# Antibody contacts on a bacterial DUF192 protein

The surface this antibody covers is made mostly of loops, bordered by helices and backed by strands, and it mixes aromatic and aliphatic side chains with histidines and acidic residues. It belongs to a bacterial DUF192 domain-containing protein.

Target sequence: MLPTVKLGDQEVKLEVASSSEEIEHGLMYRTSMPETQGMVFLFHPHRPVAFWMYHTLISLDMLFVRDGKIVKICKQVPPCKSEDTSKCPTYPAESTIDVSEVIEVNGGYCDRHGVKEGDSVQFDFPSK

Starting antibody variable domains: VH: EVQLQESGAELVRPGTSVKMSCKAAGYNFRDLILGWVKQRPGHGLEWIGDIDTFLDTINYNEKFKGKATLTADTSSSTAYMQLSSLTSEDSALYYCARTGVGRMSIRMYWGQGTLVTVSA VL: DIVMTQSPASLSASVGETVTITCRASENIRNLLTWYQQKQGKSPQLLVYNANRLEEGVPSRFSGSGSGTQFSLKINSLQPEDFGSYYCQHFKKKPYTFGTGTKLEIK

Predicted complex (target, then binder):
């Protein structure tokens, strides 16, 4: 049973990345993803992160979350197919950001569904 | 977890070529970046190059251009390195290594190595 | 190419001691620095990635630090299995060059 979160006007089902291996894989190699599906990356306890799109094939919105609030959105982050990893930008640009979670959804989701920085998020994790 | 199985030791003559293999198991081969590293006593570790089976690209350390040729066969899940015009300087342990690409990092995981001995 | 310089080249220490190995990059590599341990006759094994992240299964007595051009690997309370060679490697841009290596020997 996947956890969910309401993001704007939609309920989004979230794959969970909590282990080191899951966080590393993320959404790499996916050629598509349903509009109401995404991934949540867990950082408990919270820590500074910077994400990149190396070997990620689809455009994503990255929602950086701390203490139940969206503190940063990187919108329509493009795929990076460069063979030189130094040409793949990290997000947020040129910095890290201290988060408890990161949510990734399809690129453009936040604009289509009215998701903004400062919005509250509450994850519905299955207890079982 | 991907496991790398490299071909066995080679004893070869100067001026010849040798081709070694690295079979990847436990992962989709088209998701792999497979690199090669040379190790000789007194010379440390030298990155030779890699083949990115996802992007279909090959990158060489300039030092090894013309010496090393990297190929891959997706149907057998095997990467290859050929060394040409062998000299005693090519006697070394050669590792195949998988580059694990992640959301925030790159990590490398190594095979057991192939010993090449070039002897007159 | 980015030149990686390790020091010391060799180091003798006793079980229970704490040691620090350093790695310097010739240009800013941010945190894209990896540490390996290589025991005699074995392939290199990943210890630390992204400068300070421990690989799963690596004992907590290992720690990495640094960013930019200066990096350190610290081994607290050395154990007999910690003796061997240590290498750093960067992942900023290809070629992904290695440090010159540090041999850690039992005193």
């Amino acid at each position: 049973m996947l956890p969910t979160v309401k993001l704007g006007d939609q309920e989004v089902k979230l794959e969970v990345a909590s282990s080191s291996e899951e966080i590393e894989h993320g959404l790499m190699y996916r050629t598509s993803m349903p509009e109401t599906q995404g991934m949540v990356f867990l950082f408990h306890p919270h820590r500074p992160v910077a994400f990149w799109m190396y070997h990620t094939l689809i455009s994503l919105d990255m929602l950086f979350v701390r203490d139940g609030k969206i503190v940063k959105i990187c919108k329509q982050v493009p795929p990076c197919k460069s063979e030189d990893t130094s040409k793949c930008p990290t997000y947020p640009a040129e910095s890290t950001i201290d988060v408890s979670e990161v949510i990734e959804v399809n690129g453009g989701y936040c604009d289509r569904h009215g998701v903004k920085e400062g919005d509250s998020v509450q994850f519905d994790f299955p207890s079982k | 977890e991907v496991q790398l199985q490299e071909s066995g030791a080679e004893l070869v003559r100067p001026g010849t070529s040798v081709k070694m293999s690295c079979k990847a198991a436990g992962y989709n081969f088209r998701d792999l970046i497979l690199g090669w590293v040379k190790q000789r006593p007194g010379h440390g570790l030298e990155w030779i190059g890699d083949i990115d089976t996802f992007l279909d690209t090959i990158n060489y350390n300039e030092k090894f251009k013309g010496k090393a040729t990297l190929t891959a066969d997706t149907s057998s899940s095997t990467a290859y390195m050929q060394l040409s015009s062998l000299t005693s300087e090519d006697s070394a342990l050669y590792y195949c290594a998988r580059t694990g690409v992640g959301r925030m990092s790159i990590r490398m995981y190594w095979g057991q190595g192939t010993l090449v001995t070039v002897s007159a | 190419d980015i030149v990686m310089t390790q020091s010391p080249a060799s180091l003798s220490a006793s079980v229970g001691e704490t040691v620090t190995i350093t790695c310097r990059a010739s240009e800013n590599i941010r945190n894209l620095l990896t540490w390996y341990q290589q025991k005699q006759g074995k392939s290199p094994q990943l210890l630390v990635y992204n400068a300070n992240r421990l690989e799963e299964g690596v004992p907590s007595r290992f720690s990495g630090s640094g960013s930019g051009t200066q990096f350190s690997l610290k081994i607290n309370s050395l154990q007999p299995e910690d003796f061997g060679s240590y290498y750093c490697q960067h992942f900023k841009k290809k070629p992904y060059t290695f440090g010159t290596g540090t041999k850690l020997e039992i005193k």

The prefixes H: and L: mark the antibody's heavy and light chains, and residues without a prefix belong to the target. Numbering is sequential along each chain and follows no antibody scheme. Every structure and binding effect here is a computer prediction, with nothing measured. Each round is compared with the current lead, the best design so far, which at first is the starting antibody.

## CDR-H3 and the contacts around it

What happens when H:S105T, L:R30K and L:Y49E are made together? H:Ser105 hydrogen-bonds to Glu24, L:Arg30 grazes Trp52 and Thr90, and the framework residue L:Tyr49 brushes Ser20 and Glu24.

Predicted affinity falls. The variant cannot be placed reliably on the target, so its contacts are unknown. A new carboxylate near Glu24 could be repelled, but the substitutions cannot be judged separately.

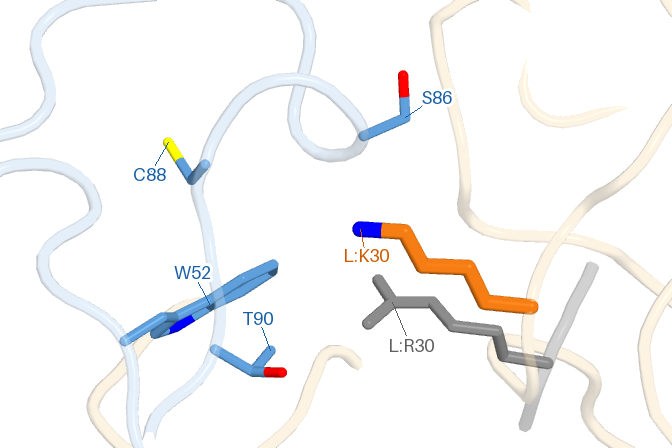
L:R30K, with the old side chain in gray, the new one in orange, and target residues Trp52, Ser86, Cys88 and Thr90 in blue. In every panel, a dashed line is a polar contact in that particular model; only those that persist from model to model count as bonds in the text.

How does the starting design respond to H:I33M with H:S105Y? H:Ile33, in CDR-H1, rests against His55, while H:Ser105 offers its small hydroxyl to Glu24.

The pair lowers predicted affinity and leaves the binding geometry uncertain. Tyrosine keeps a hydroxyl but holds it much farther from the backbone, which may not suit this site. The flexible methionine could also contribute.

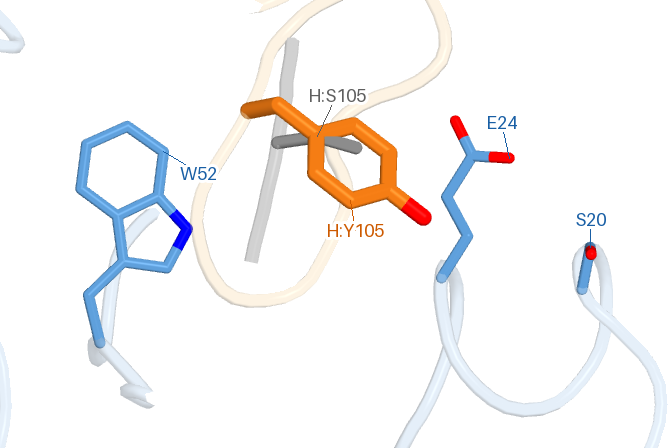
H:S105Y beside target residues Ser20, Glu24 and Trp52.

What do H:V101K, H:M104Y and H:S105K do within CDR-H3? H:Val101 lies against Met28, Tyr54 and His55, H:Met104 nestles among Phe43, Val49 and Phe51, and H:Ser105 bonds to Glu24.

Predicted affinity drops, and no dependable complex emerges. Plausible costs include burying a lysine's charge where valine sits and forcing a rigid ring into a hydrophobic patch that methionine can bend to fit.

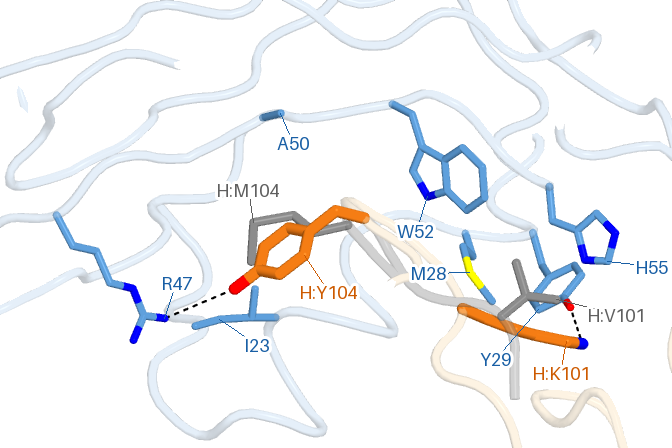
H:M104Y and H:V101K among target residues including Met28, Arg47, Trp52 and His55.

What follows from pairing H:R103F with L:R30L? H:Arg103 makes backbone hydrogen bonds with Glu24 and Trp52, leans on Phe51, bonds to Thr56 and forms a salt bridge with Glu104. L:Arg30 only skims Trp52 and Thr90.

The result is a fall in predicted affinity, with no trustworthy structure to inspect. Phenylalanine cannot reproduce arginine's polar side-chain contacts, a likely cost that this round does not isolate.

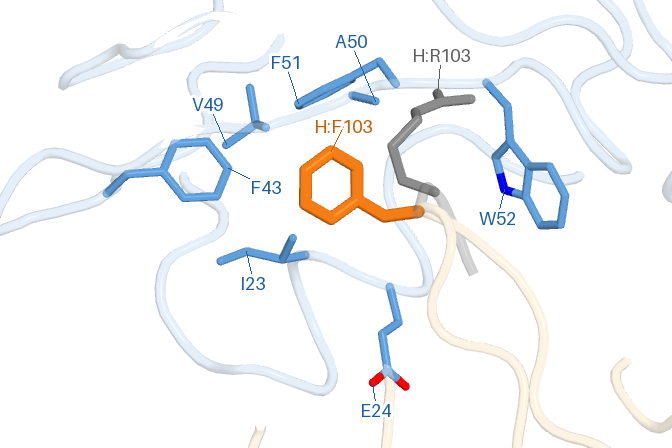
H:R103F with target residues including Glu24, Phe43, Phe51 and Trp52.

How do H:R107S and L:Y49F fare? Both original residues, H:Arg107 and L:Tyr49, make only glancing contact with Ser20 and Glu24.

Together they reduce predicted affinity, and the starting design remains the current lead. The variant's placement is unresolved, but losing a positive charge and a hydroxyl may make the surroundings less welcoming to Glu24.

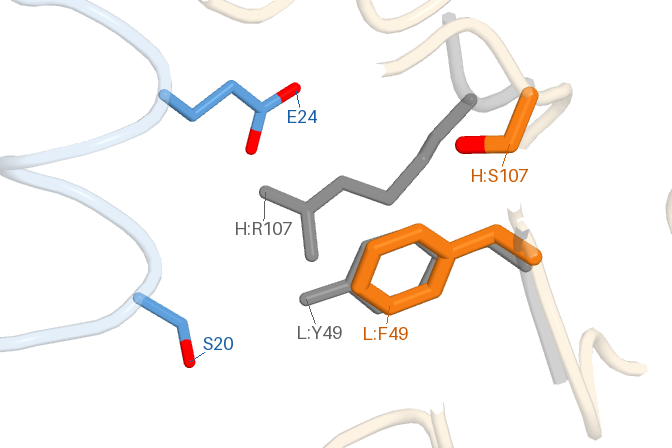
H:R107S and L:Y49F near target residues Ser20 and Glu24.

## CDR-H1 alongside CDR-H3

What is the effect of H:D31Y with H:T99I? H:Asp31, in CDR-H1, sits against Tyr29, whereas H:Thr99, in CDR-H3, has no persistent contact with the target.

Predicted affinity rises, and both substitutions enter the current lead. H:Tyr31 lies against His25 and Tyr29 and makes a backbone hydrogen bond to Tyr29. H:Ile99 still lacks steady contact, and L:Lys92 loses backbone bonds to Thr85 and Ser86. Packing between rings plausibly explains the gain, although the isoleucine could help by shaping its loop.

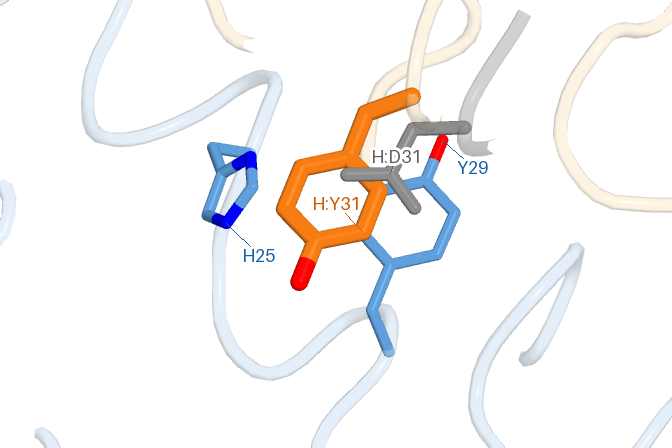
H:D31Y with target residues His25 and Tyr29.

What does H:S105T do on its own? In the current lead, H:Ser105 just brushes Trp52.

This substitution lowers predicted affinity and leaves no reliable binding arrangement. The old contact does not explain the loss. Threonine's extra methyl group may crowd the loop or alter its backbone preferences.

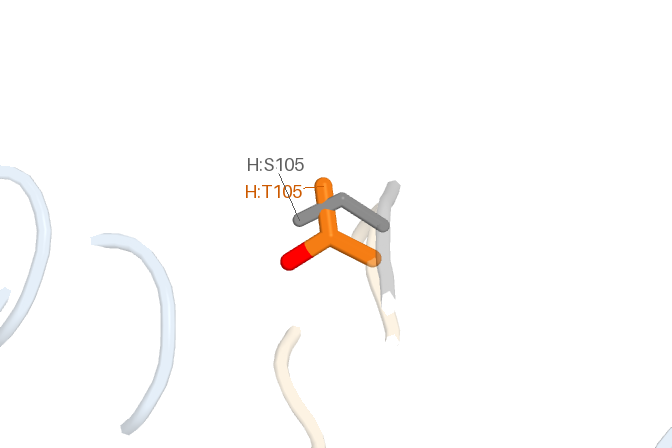
H:S105T, with no target residue near enough to be drawn.

How does the current lead take H:Y27W and H:R103W? H:Tyr27 hydrogen-bonds to His25. H:Arg103 now lies against Phe41 and Phe51, bonds to the Trp52 backbone and pairs with Glu104.

Predicted affinity falls steeply, and the new contacts cannot be read with confidence. Tryptophan supplies neither tyrosine's hydroxyl nor arginine's charge, so either replacement could be costly.

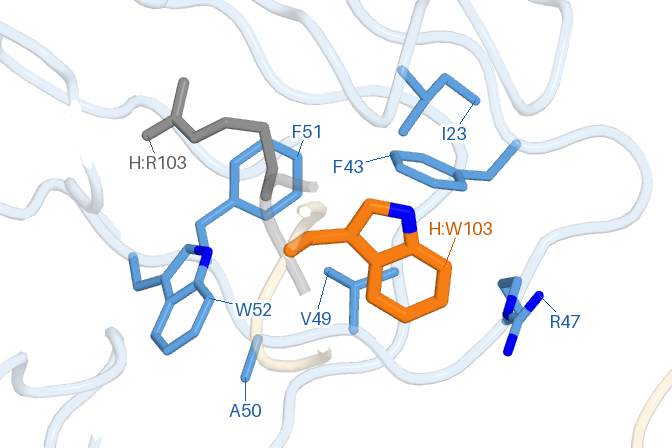
H:R103W amid target residues including Phe43, Val49, Phe51 and Trp52.

What about H:R103F alone? It replaces the same arginine, which touches Phe41, Phe51, Trp52 and Glu104.

There is a large fall in predicted affinity, this time traceable to one position. No convincing complex is available, but the likely lesson is that aromatic neighbors do not make a ring suitable here. The site seems to need a long side chain with a charged, hydrogen-bonding tip.

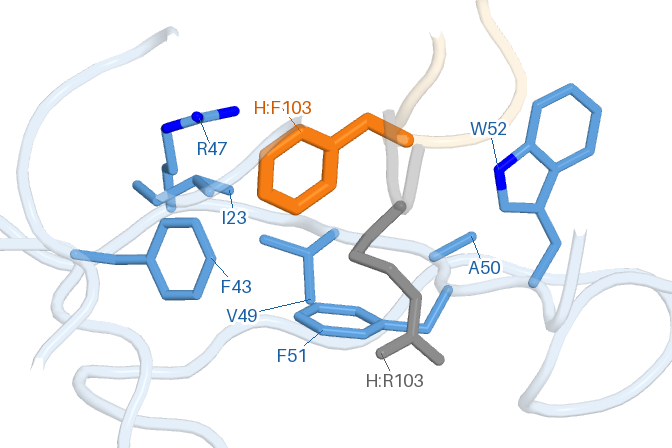
H:R103F with target residues including Ile23, Phe43, Phe51 and Trp52.

## CDR-H2 and the His55 loop

What comes of combining H:R30K, H:L55F and L:K94R? H:Arg30 has no lasting target contact, H:Leu55 in CDR-H2 rests on Lys81 and Glu83, and L:Lys94 in CDR-L3 bonds to the Glu83 backbone.

Predicted affinity rises sharply, and all three are carried forward. H:Phe55 settles against His55 and Leu57, L:Arg94 grazes Tyr54, and H:Lys30 has no steady partner. Elsewhere, H:Val101 gains contact with His55 and H:Arg103 with Glu24, while H:Tyr27 lets go of His25, H:Ile33 of Tyr54 and H:Thr57 of Glu83. A histidine ring and a leucine probably suit a hydrophobic side chain better than the former charged partners, but credit belongs to the whole set.

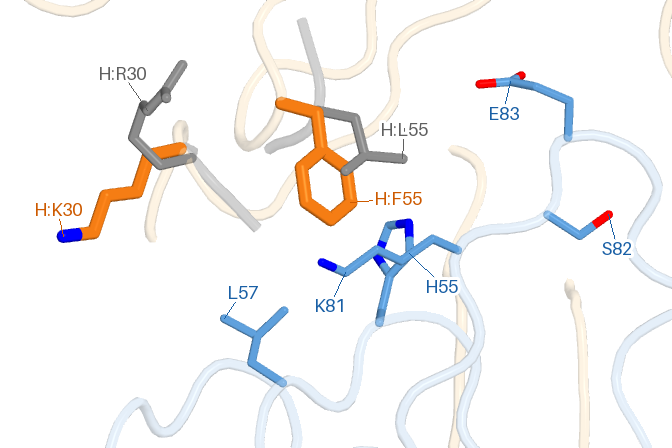
H:L55F and H:R30K with target residues His55, Leu57, Lys81, Ser82 and Glu83.

What difference does the extra methylene of H:D52E make? H:Asp52, in CDR-H2, hydrogen-bonds to His55.

It brings a large rise in predicted affinity and joins the current lead. Yet H:Glu52 hardly touches His55, so the contacts do not explain the gain.

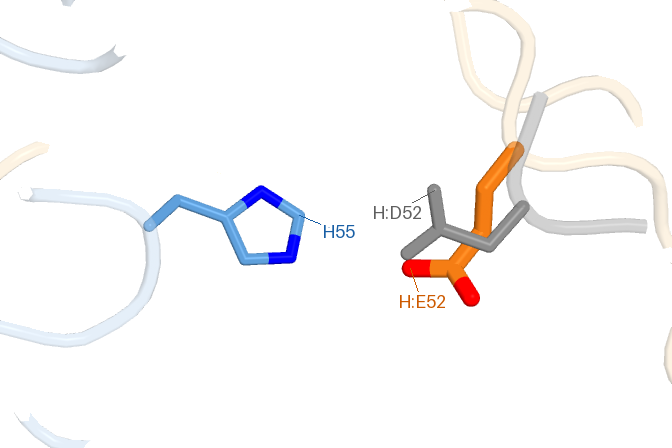
H:D52E next to target residue His55.

## The Glu24 helix and surrounding loops

How do H:Y31E and H:F54Y affect the design? H:Tyr31 lies against His25 and Tyr29, and H:Phe54, in CDR-H2, against Tyr29 and Leu57.

Predicted affinity drops markedly. H:Glu31 hydrogen-bonds to His25 and still contacts Tyr29, and H:Tyr54 keeps the old ring's partners. Contacts appear elsewhere, including a bond from H:Glu52 to the target's Tyr54, but H:Val101 parts from His55, H:Met104 from Ala50, and L:Arg30 loses its bond to Ser86. The new bonds may not repay the cost of removing a ring and stripping water from polar groups.

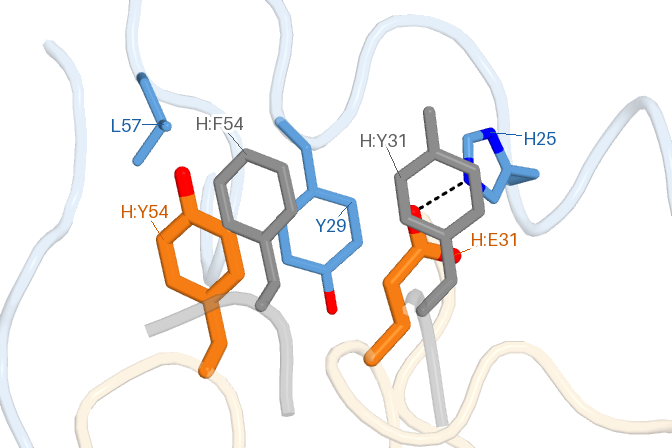
H:Y31E and H:F54Y with target residues His25, Tyr29 and Leu57.

What if H:F54Y comes with L:R53L instead? H:Phe54 touches Tyr29 and Leu57, while L:Arg53, in CDR-L2, sits near the like-charged Arg47.

The fall in predicted affinity is large, even with that charge pairing gone. L:Leu53 makes no steady contact, and H:Tyr54 retains only Tyr29. H:Phe55 also loses Leu57, although H:Arg98 gains a salt bridge to Glu24. Both rounds containing H:F54Y suggest that its hydroxyl is unwelcome, but neither tests it alone.

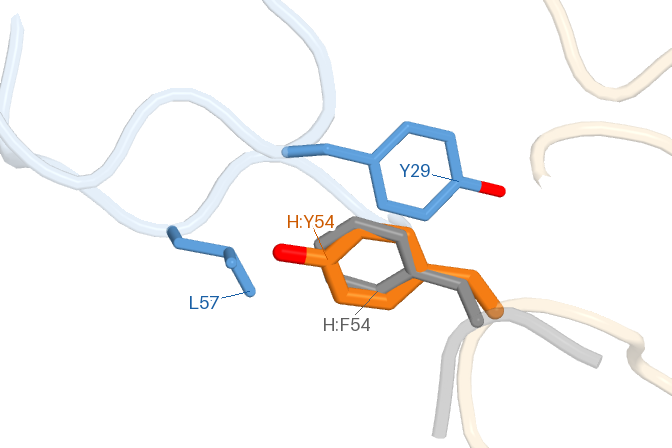
H:F54Y beside target residues Tyr29 and Leu57.

Where do H:Y27T, H:G102L and L:R53L take the design? In the current lead, H:Tyr27 again bonds to His25, the H:Gly102 backbone bonds to Trp52, and L:Arg53 lies near Arg47.

They send predicted affinity sharply down. H:Thr27 and L:Leu53 have no stable target contacts, while H:Leu102 keeps the backbone bond and presses on Glu24. Glu24 gains a salt bridge with H:Arg98 but loses its bonds to the H:Arg103 backbone. Bulk in place of glycine may disturb the loop's fit, though the other substitutions could matter as much.

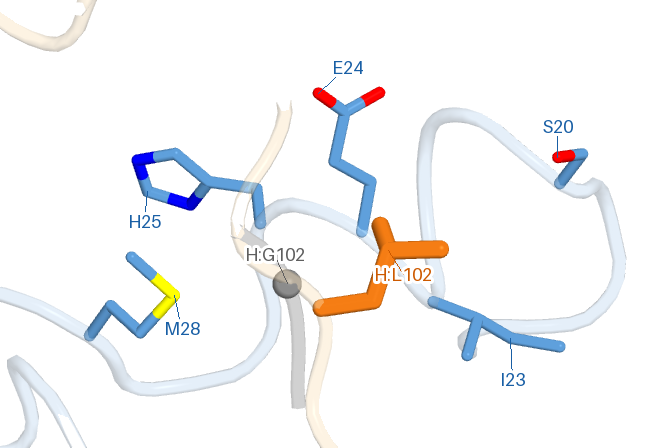
H:G102L with target residues Ser20, Ile23, Glu24, His25 and Met28.

What does L:K93Y do in CDR-L3? L:Lys93 lightly touches Glu83 and Asp84.

Predicted affinity falls a long way. L:Tyr93 rests on Asp84 and H:Arg98 pairs with Glu24, while H:Arg103 trades contacts with Glu24 and Met28 for Phe41. Lysine's charge probably complements this acidic patch even without close contact, and the changes at CDR-H3 may add to the loss.

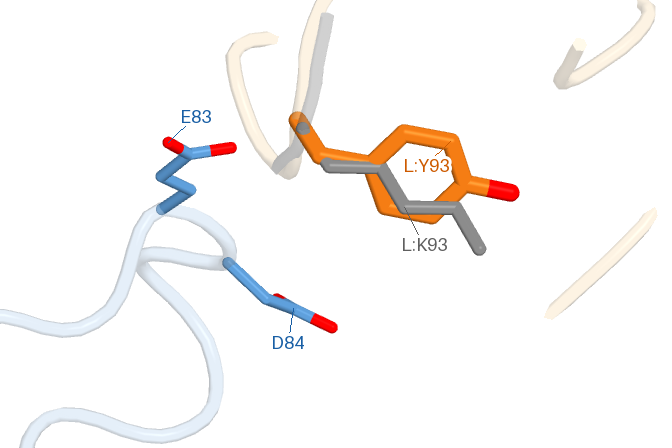
L:K93Y near target residues Glu83 and Asp84.

## The whole interface

The best design is the current lead as it stands after H:D52E, with predicted affinity far above the start. It carries H:R30K, H:D31Y, H:D52E, H:L55F, H:T99I and L:K94R.

Final sequences: VH: EVQLQESGAELVRPGTSVKMSCKAAGYNFKYLILGWVKQRPGHGLEWIGDIETFFDTINYNEKFKGKATLTADTSSSTAYMQLSSLTSEDSALYYCARIGVGRMSIRMYWGQGTLVTVSA VL: DIVMTQSPASLSASVGETVTITCRASENIRNLLTWYQQKQGKSPQLLVYNANRLEEGVPSRFSGSGSGTQFSLKINSLQPEDFGSYYCQHFKKRPYTFGTGTKLEIK

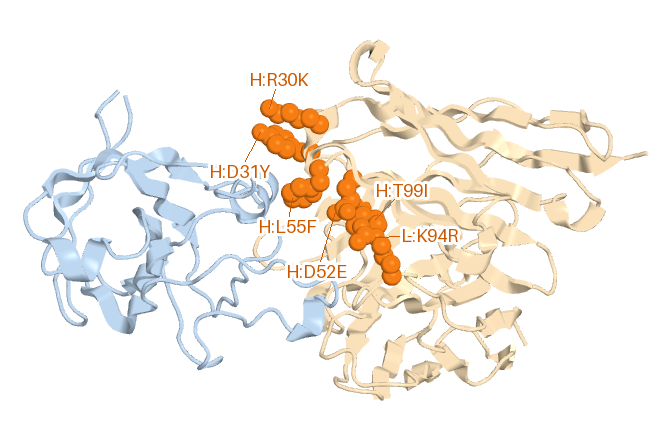
The final complex, with the target in pale blue, the antibody in pale orange and side chains that differ from the start as orange spheres.

The predictions favor a binder anchored by CDR-H3. H:Arg103 reaches Thr56 and Glu104, flexible H:Met104 fits the patch around Phe43 and Phe51, and aliphatic H:Val101 and H:Ile106 meet the rings of Tyr54, His55 and Trp52. H:Gly102 and H:Ser105 stay small, with the serine and H:Arg107 engaging Glu24.

Around this core, they favor aromatic H:Tyr27, H:Tyr31, H:Phe54 and H:Phe55 across His25, Tyr29, His55 and Leu57, and H:Glu52 over aspartate for reasons that remain unclear. On the light chain, positive L:Lys92 and L:Lys93 face the acidic stretch around Asp84, while hydrophobic L:Leu32 covers Trp52.

The clearest changes to avoid are an aromatic ring replacing H:Arg103, added bulk at H:Ser105 and tyrosine replacing L:Lys93. More polar replacements for H:Tyr31 or H:Phe54, and a larger residue at H:Gly102, also look unfavorable, though those predictions come only from combined substitutions.